# Fitting an antibody to a GntR-type helix-turn-helix protein

The surface this antibody covered ran from two helices across a small sheet and its neighbouring loops, mixing charged side chains with small nonpolar patches. It belonged to an HTH gntR-type domain-containing protein.

Target sequence: MKIIINTSLMVPIYEQIVDQIKMLIRNGELKENDNLPSVRALAKELKISALTVKKAYDNLESEGFTVTVHGKGTYVAATNTELLLEEQKKELEADLEQAIQKGRRCGICDEDIKSLFELILEG

Starting antibody Fv: VH: QVQLVQSGAEVKKPGASVKVSCKASGYTLANYVMHWVRQAPGQGLEWMGWILALRDITNYAQKVQGRVTMTADTSTSTAYMDLRSLRSDDTAVYYCARSTSRVGFDVWGQGTTVTVSS VL: DIVMTQTPLSLSVTPGQPASISCKSSQSLLDEDGFINLYWYLQKPGQPPQLLIYEVSNRFSGVPDRFSGSGSGTDFTLKISRVEAEDVGIYYCMQSSEDPDTFGQGTKVEIK

Predicted structure:
Amino acid sequence: MKIIINTSLMVPIYEQIVDQIKMLIRNGELKENDNLPSVRALAKELKISALTVKKAYDNLESEGFTVTVHGKGTYVAATNTELLLEEQKKELEADLEQAIQKGRRCGICDEDIKSLFELILEG
Amino acid sequence: QVQLVQSGAEVKKPGASVKVSCKASGYTLANYVMHWVRQAPGQGLEWMGWILALRDITNYAQKVQGRVTMTADTSTSTAYMDLRSLRSDDTAVYYCARSTSRVGFDVWGQGTTVTVSS
Amino acid sequence: DIVMTQTPLSLSVTPGQPASISCKSSQSLLDEDGFINLYWYLQKPGQPPQLLIYEVSNRFSGVPDRFSGSGSGTDFTLKISRVEAEDVGIYYCMQSSEDPDTFGQGTKVEIK
């Protein structure tokens, strides 16, 4: 499992960990029942606090992506199609927002951005 | 809404077996540890064991080791606790409870009274 | 097994007055990742237990702020700042830091 932390981003480190693990699950690199590194092991590898990794793992568990058993480990949860689809929609929303902001920085008005979107959907 | 609904009360003779069911709704049974906890009349809570269907693993309290089997049927979203060779001191209310590692036992079943008497 | 010892075992409280329950573990509850897995449950008369506090001091969703948990090492405390009639029942601490999970004996809280 390869996690890359970028301290220059305006995204908290724990969210970067959560988002990357979700991506690995979505793209199949982490499969149902796969074992994640321990909180301590990942914290050591990334050179960050155990608190930050635990916050990331707690978020993954509360959202239904992993299950943790004390003394045994943290495992990727059974596939939930609705959960994975919802995460894909969130990623699409983020990509669209990023594209819209790029257009605005270039001086493209919102109406022209809408026209581009409609054209792309038809293509 | 997350809910655990258990089977009804049972009266058994010593030496018999009992199988208590716990039907889960509102979440994926396989992805949470399911615990079984019992409470004898007028007594405190006693942990009996857990099952995690995701990994097909169980862990039983030593006091009931060898007499208990915990199973889960993910297709019906139902967990089961089968206690064999019943004794009078097995008389208790039996609870199922799901857990996450951080929050603990956040959802409990309503309890199933098992009475063992001759 | 980790033994959890609660004191007192019974408490009679005038409505609106504070209550305090002690829970002591036979060994440290610090897990391998540096966290303390100590929980408090309330069992109201005729009901299953319900979660109040997780990880020593965090209130579970819907739990009133008159409930607070504290402690470290082997010594933990649940406080109710102003006891109300709906707080009557048996309070249990539980540890989940080491198998098997173990409960305290319970503390019965009654209204005078």
């Amino acid at each position: 499992m390869k996690i890359i932390i970028n301290t220059s981003l305006m995204v908290p480190i724990y969210e970067q960990i959560v988002d990357q693990i979700k991506m690995l699950i979505r793209n199949g690199e982490l499969k149902e029942n796969d074992n994640l590194p321990s909180v301590r092991a990942l914290a050591k590898e990334l050179k960050i606090s155990a608190l930050t990794v635990k916050k990331a793992y707690d978020n993954l568990e509360s959202e239904g992506f992993t299950v943790t058993v004390h003394g045994k480990g943290t495992y990727v949860a059974a596939t939930n199609t609705e959960l994975l689809l919802e995460e894909q929609k969130k990623e699409l929303e983020a990509d669209l927002e990023q594209a819209i902001q790029k257009g605005r920085r270039c001086g493209i008005c919102d109406e022209d951005i809408k026209s581009l979107f409609e054209l792309i959907l038809e293509g | 809404q997350v809910q655990l609904v258990q089977s009804g009360a049972e009266v058994k003779k010593p030496g018999a077996s009992v199988k208590v069911s716990c039907k889960a709704s509102g979440y994926t049974l396989a992805n949470y540890v399911m615990h079984w906890v019992r409470q004898a009349p007028g007594q405190g809570l006693e942990w009996m064991g857990w099952i995690l269907a995701l990994r097909d693993i169980t862990n039983y309290a030593q006091k009931v080791q060898g007499r208990v089997t915990m199973t889960a049927d993910t297709s019906t979203s139902t967990a089961y606790m089968d206690l064999r060779s019943l004794r009078s001191d097995d008389t208790a209310v039996y609870y199922c409870a799901r857990s996450t590692s951080r929050v603990g036992f956040d959802v409990w079943g309503q309890g199933t009274t098992v009475t063992v008497s001759s | 097994d980790i033994v959890m010892t609660q004191t007192p075992l019974s408490l009679s409280v005038t409505p609106g007055q504070p209550a305090s329950i002690s829970c002591k573990s036979s060994q440290s509850l610090l897990d391998e990742d540096g966290f303390i897995n100590l929980y408090w449950y309330l069992q109201k008369p005729g009901q299953p237990p319900q979660l109040l506090i997780y990880e020593v001091s965090n209130r579970f969703s819907g739990v009133p702020d008159r409930f607070s948990g504290s402690g470290s090492g082997t010594d933990f405390t649940l406080k109710i700042s102003r006891v109300e009639a709906e707080d009557v029942g048996i309070y249990y601490c539980m540890q989940s830091s080491e198998d098997p999970d173990t409960f305290g004996q319970g503390t019965k809280v009654e209204i005078k």

Every structure and binding outcome here was estimated by computation, and none was measured. Antibody residues are labelled HC (heavy chain) or LC (light chain) and numbered sequentially along each chain; unlabelled residues are the target's. Each mutant was compared with its parent, the best design up to that point.

## Mutant 1

The substitutions were HC phenylalanine 105 to leucine, LC isoleucine 36 to serine and LC serine 96 to alanine. Only LC Ser96 had a consistent target contact, a hydrogen bond from its backbone to His70.

Honestly, the prediction looked like a wash, and the parent stayed. LC Ala96 kept the bond, which presumably needed no serine side chain.

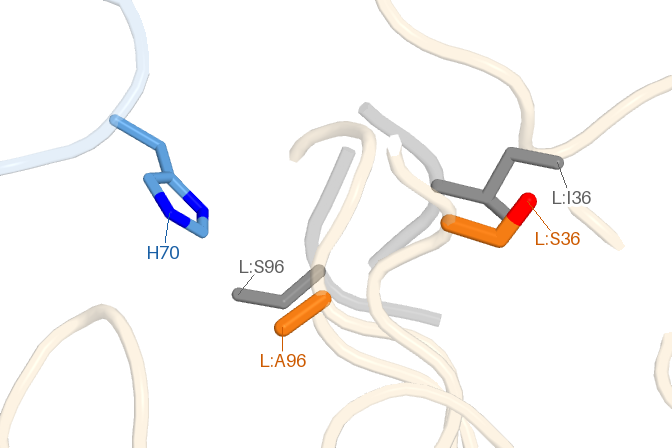
LC serine 96 to alanine and LC isoleucine 36 to serine, with old side chains gray, new ones orange and target His70 blue. Here and below, any dashes link polar atoms that lie close in one sampled model; the text counts only contacts that most of the models share.

## Mutant 2

This mutant changed HC tryptophan 50 and HC leucine 52 to phenylalanine, and LC aspartate 33 to asparagine. HC Trp50 had rested against Val69 and Lys72, and HC Leu52 against Val67. LC Asp33 had touched Val39 and hydrogen-bonded to Arg40's backbone.

With these in place, predicted binding was far worse. No reliable pose emerged, so contacts could not explain why.

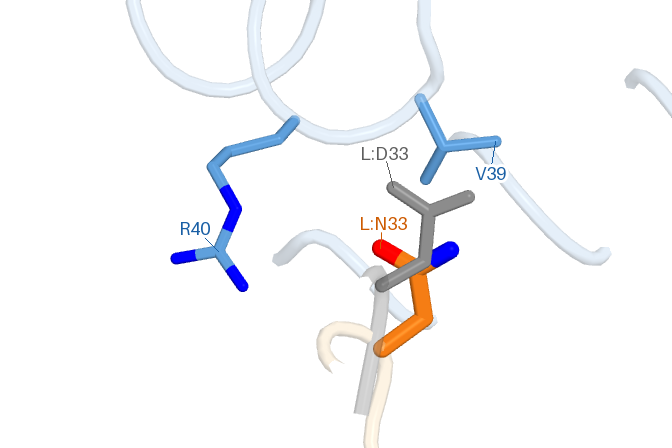
LC aspartate 33 to asparagine, with target Val39 and Arg40.

## Mutant 3

Next came HC arginine 102 to lysine, LC asparagine 37 to leucine and LC serine 96 to threonine. The arginine had formed a salt bridge with Asp58, and both LC residues had contacted His70.

As modelled, binding appeared about unchanged, so the parent remained. Lysine kept the bridge, though near the like-charged Lys54. His70 lost contact with HC Ser101 but gained a backbone bond from LC Ser97, perhaps in compensation.

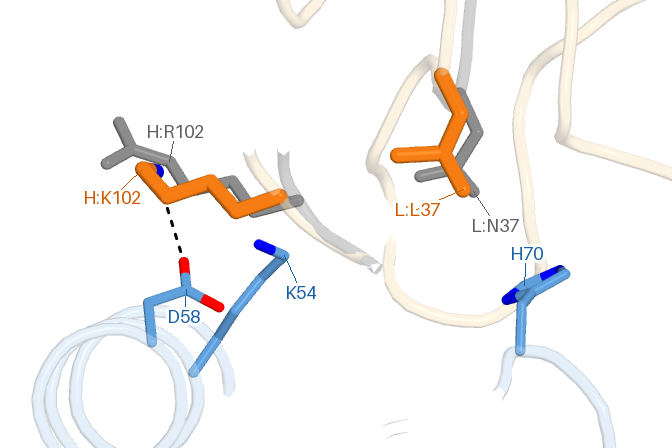
HC arginine 102 to lysine and LC asparagine 37 to leucine, with target Lys54, Asp58 and His70.

## Mutant 4

HC tryptophan 50 to arginine accompanied HC leucine 54 to isoleucine and LC asparagine 37 to serine. The tryptophan had covered Val69 and Lys72; the leucine, Glu32, Ala77 and Ala78; and the asparagine, His70.

Once these were introduced, the predicted interaction weakened sharply. The pose was uncertain, but arginine beside Lys72 might have replaced packing with repulsion.

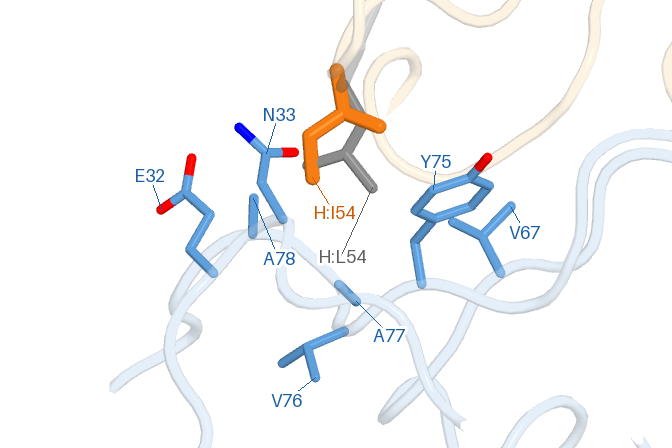
HC leucine 54 to isoleucine, with target Glu32, Ala77 and Ala78.

## Mutant 5

The substitutions were HC arginine 55 to glycine, HC threonine 100 to methionine and LC aspartate 33 to tyrosine. The arginine had hydrogen-bonded to Asn33 and leaned on Tyr75, the threonine had touched Glu61, and the aspartate had met Val39 and Arg40.

Affinity was estimated to be far below the parent's. No trustworthy pose resulted, though glycine could hardly have supplied the arginine's side-chain contacts.

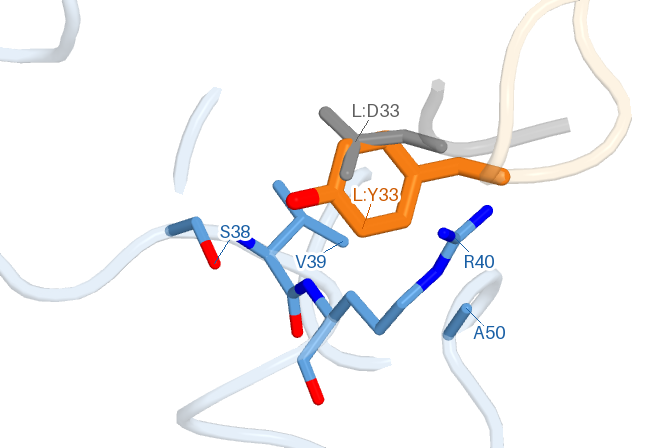
LC aspartate 33 to tyrosine, overlaid on the parent's pose, with target Val39 and Arg40.

## Mutant 6

HC isoleucine 57 to aspartate joined HC arginine 102 to lysine and LC glutamate 32 to serine. The isoleucine had grazed Lys72, the arginine had paired with Asp58, and the glutamate's backbone had bonded to Arg40.

Basically, these pushed predicted binding far upward, making this the new parent. HC Asp57 formed a salt bridge with Lys72, HC Lys102 kept the one with Asp58, LC Ser32 brushed Arg40, and LC Phe35 reached Ala50. The new charge pair was a plausible contributor, though never tested alone.

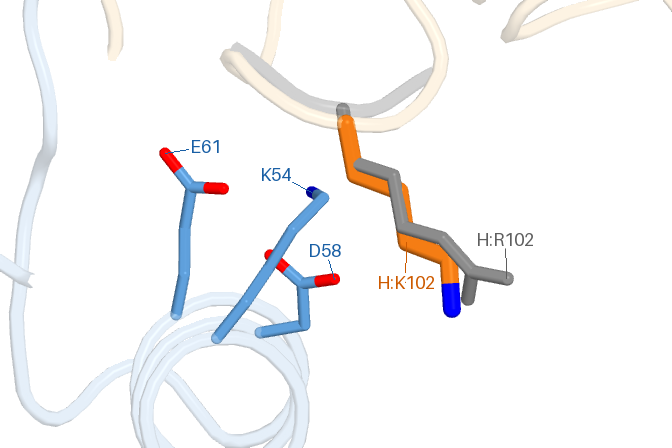
HC arginine 102 to lysine, with target Lys54, Asp58 and Glu61.

## Mutant 7

This mutant combined HC asparagine 31 to leucine, HC leucine 54 to arginine and LC phenylalanine 35 to glutamine. Both HC residues had covered Ala77 and Ala78, with the asparagine bonding to Ala78's backbone. The phenylalanine had lain across Ala50, Leu51 and Lys54.

The prediction looked like a long step backward. The pose was unresolved, but polar replacements for HC Leu54 and LC Phe35 may have suited their largely nonpolar patches poorly.

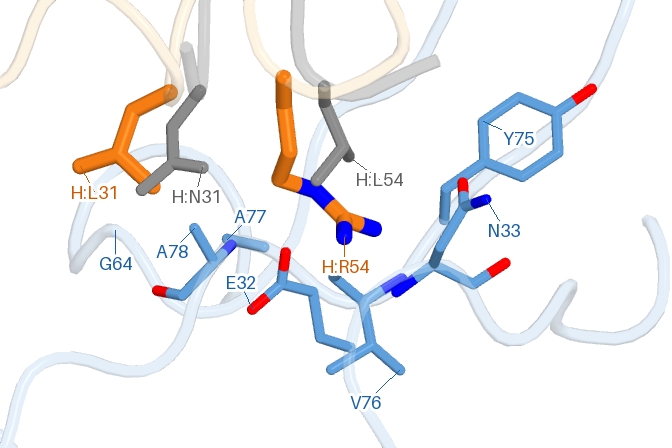
HC leucine 54 to arginine and HC asparagine 31 to leucine, overlaid on the parent's pose, with target Glu32, Ala77 and Ala78.

## Mutant 8

Next were HC tryptophan 50 to tyrosine, HC arginine 55 to methionine and LC tyrosine 39 to threonine. The tryptophan had contacted Val69 and Lys72, and the arginine Asn33 and Tyr75, while LC Tyr39 had skimmed His70.

With these in place, the antibody was expected to bind worse. HC Tyr50 hydrogen-bonded to Lys72 but left Val69, and HC Met55 kept only Tyr75. Those losses probably outweighed the new contacts.

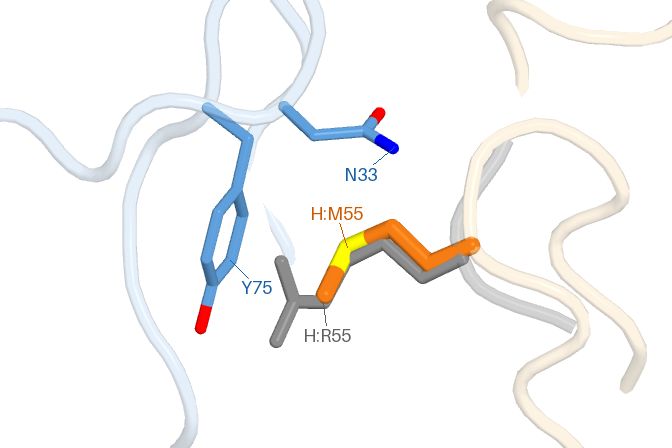
HC arginine 55 to methionine, with target Asn33 and Tyr75.

## Mutant 9

The HC received valine 33 to glycine, leucine 54 to aspartate and threonine 100 to leucine. The valine had brushed Val67 and Val69, the leucine had nestled against Glu32, Ala77 and Ala78, and the threonine had met Glu61.

In the model, this appeared to impair binding severely. There was no dependable pose, although aspartate beside Glu32 could have brought like charges together.

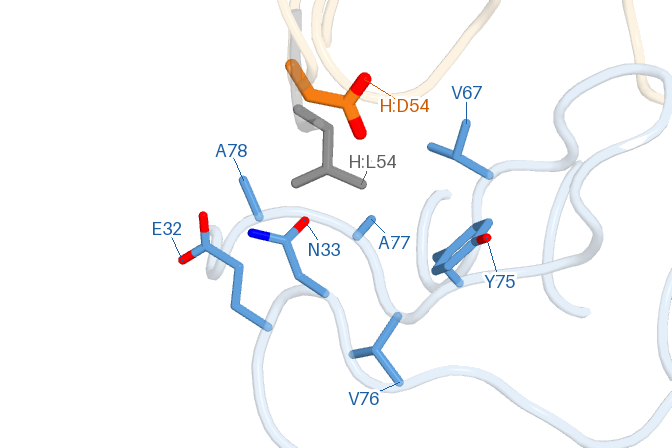
HC leucine 54 to aspartate, with target Glu32, Ala77 and Ala78.

## Mutant 10

HC threonine 28 to glutamine came with LC leucine 29 to valine and LC glutamate 98 to glycine. The threonine had grazed Asn80; neither LC residue had a lasting target contact.

Once these were introduced, the predicted interaction strengthened, and this became the parent. HC Gln28 lightly touched Ala78, Thr79 and Asn80, while the LC positions stayed uninvolved. Such faint contacts did not explain the gain.

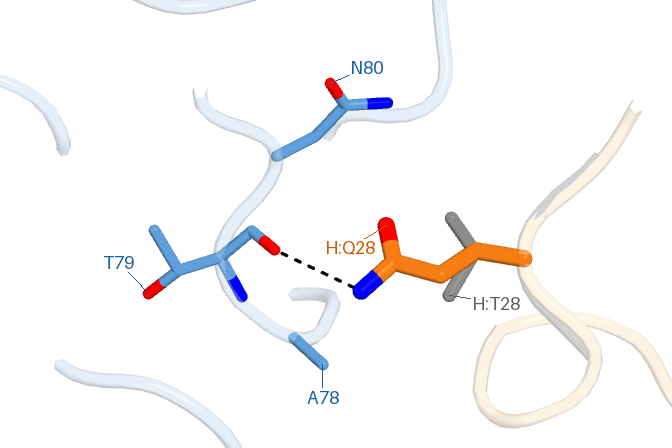
HC threonine 28 to glutamine, with target Ala78, Thr79 and Asn80.

## Mutant 11

The substitutions were HC leucine 54 to serine, LC serine 32 to glutamine and LC glycine 34 to tryptophan. The leucine had covered Glu32, Ala77 and Ala78. In this parent, LC Ser32's backbone had bonded to Arg40, which the glycine skimmed.

Estimated affinity fell far below the parent's. LC Trp34 settled against Arg40 and HC Ser54's backbone bonded to Asn33, but HC Arg55 lost its hold on Asn33. Removing the leucine's packing may have unsettled that loop.

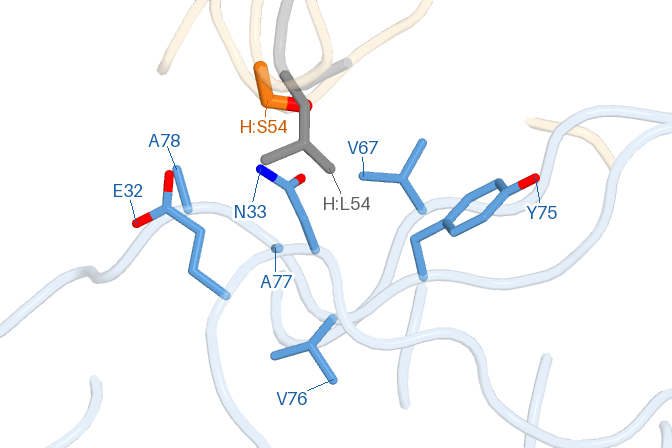
HC leucine 54 to serine, with target Glu32, Asn33, Ala77 and Ala78.

## Mutant 12

HC arginine 55 to tryptophan joined LC phenylalanine 35 to tyrosine and LC tyrosine 39 to serine. The arginine had engaged Asn33 and Tyr75, the phenylalanine the helix around Leu51, and LC Tyr39, faintly, His70.

Together they drove predicted binding steeply downward. Without a credible pose, the cause remained open.

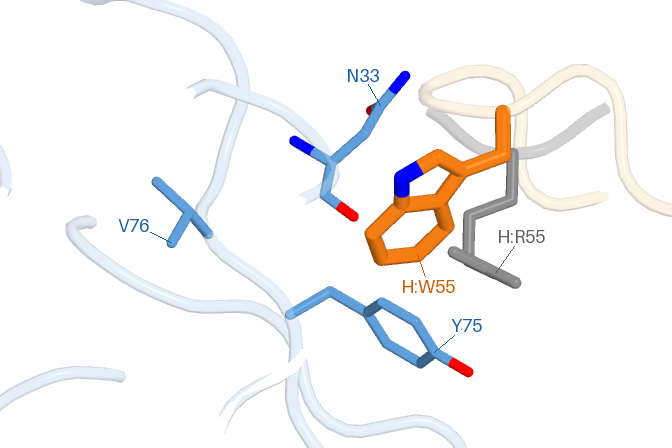
HC arginine 55 to tryptophan, with target Asn33, Tyr75 and Val76.

## Mutant 13

This mutant carried HC tyrosine 32 to histidine, HC lysine 102 to threonine and LC asparagine 37 to leucine. The originals had respectively brushed Glu61, paired with Asp58 and hydrogen-bonded to His70.

Frankly, the computed result looked like a step backward. HC Thr102 offered Asp58 a hydrogen bond instead of a salt bridge, and His70 lost its bonds to LC positions 37 and 96. Either loss could have mattered.

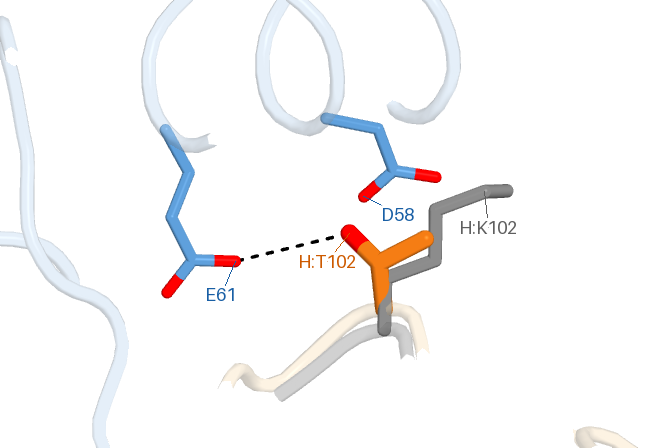
HC lysine 102 to threonine, with target Asp58 and Glu61.

## Mutant 14

HC serine 101 to threonine accompanied LC aspartate 33 to glycine and LC asparagine 37 to aspartate. The serine had hydrogen-bonded to Glu61 and His70, LC Asp33 to Arg40's backbone, and the asparagine to His70.

With these in place, modelled binding was much worse. All those bonds disappeared, and a new one from HC Thr101 to Thr68's backbone apparently could not compensate.

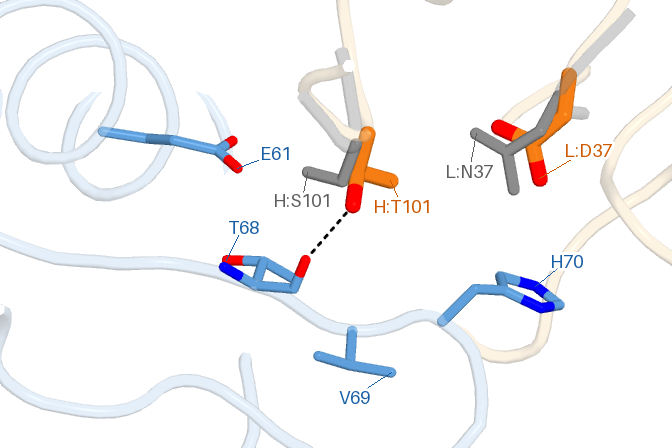
HC serine 101 to threonine and LC asparagine 37 to aspartate, with target Glu61, Thr68 and His70.

## Mutant 15

The HC received tyrosine 32 to arginine, arginine 55 to tryptophan and serine 101 to arginine. The tyrosine had grazed Glu61, HC Arg55 had held Asn33 and Tyr75, and the serine had sat among Glu61, Thr68 and His70.

As modelled, these appeared to impair binding greatly. HC Trp55 kept both partners, but HC Arg101 retained only Thr68, and HC Lys102 lost its salt bridge. Arginine was perhaps too bulky for the serine's niche.

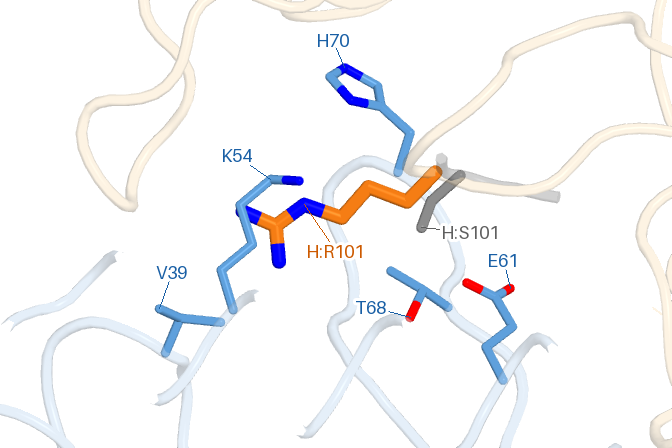
HC serine 101 to arginine, with target Glu61, Thr68 and His70.

## Mutant 16

The substitutions were HC glutamine 28 to alanine, LC asparagine 37 to leucine and LC serine 96 to threonine. The glutamine had skimmed Ala78 through Asn80, and both LC residues had hydrogen-bonded to His70.

Once these were introduced, the predicted interaction weakened. The glutamine's contacts, those bonds and the Asp58 salt bridge vanished. The same LC pair had been tolerated in mutant 3, possibly because that earlier parent had less hydrogen bonding to His70 to lose.

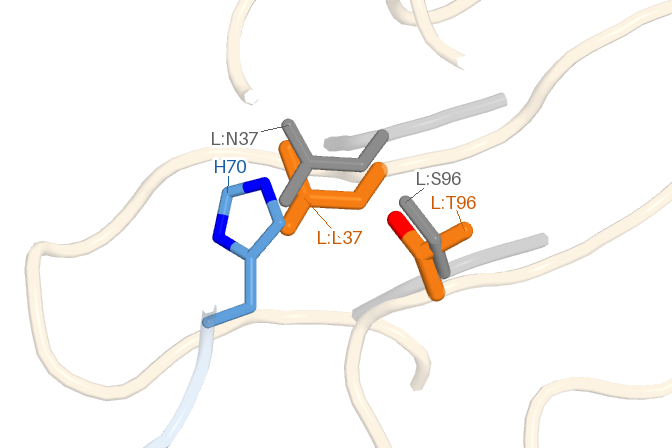
LC asparagine 37 to leucine and LC serine 96 to threonine, with target His70.

## What the target wanted

Mutant 10 was the best design, predicted to bind far better than the start. It carried HC Asp57, HC Lys102 and LC Ser32 from mutant 6, plus HC Gln28, LC Val29 and LC Gly98.

Final sequence: VH: QVQLVQSGAEVKKPGASVKVSCKASGYQLANYVMHWVRQAPGQGLEWMGWILALRDDTNYAQKVQGRVTMTADTSTSTAYMDLRSLRSDDTAVYYCARSTSKVGFDVWGQGTTVTVSS VL: DIVMTQTPLSLSVTPGQPASISCKSSQSVLDSDGFINLYWYLQKPGQPPQLLIYEVSNRFSGVPDRFSGSGSGTDFTLKISRVEAEDVGIYYCMQSSGDPDTFGQGTKVEIK

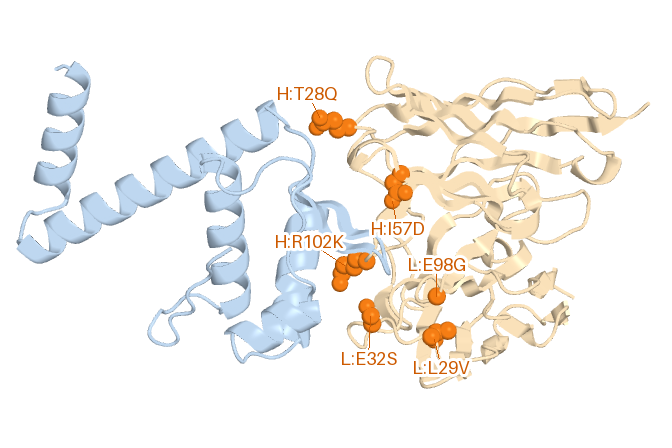
The final complex, with the target pale blue, the antibody pale orange and substituted side chains as orange spheres.

Because substitutions came in groups, preferences at single positions remained inferences. The predictions favored hydrophobic packing from HC Trp50 and HC Leu52 on the strand valines, HC Leu54 on Ala77 and Ala78, and LC Phe35 around Leu51. They also favored complementary charges: an acid at HC 57 facing Lys72, and lysine or arginine at HC 102 facing Asp58. LC Glu55 paired with Lys54 but was never varied.

For hydrogen bonding, they favored a small serine at HC 101 between Glu61 and His70, LC Asn37 and LC Ser96 around His70, HC Arg55 at Asn33, and HC Asn31 and LC Asp33 against target backbone. They argued against polar residues at HC 54, extra bulk at HC 101, a neutral residue at HC 102, and replacing HC Trp50, HC Arg55, LC Asp33 or LC Phe35.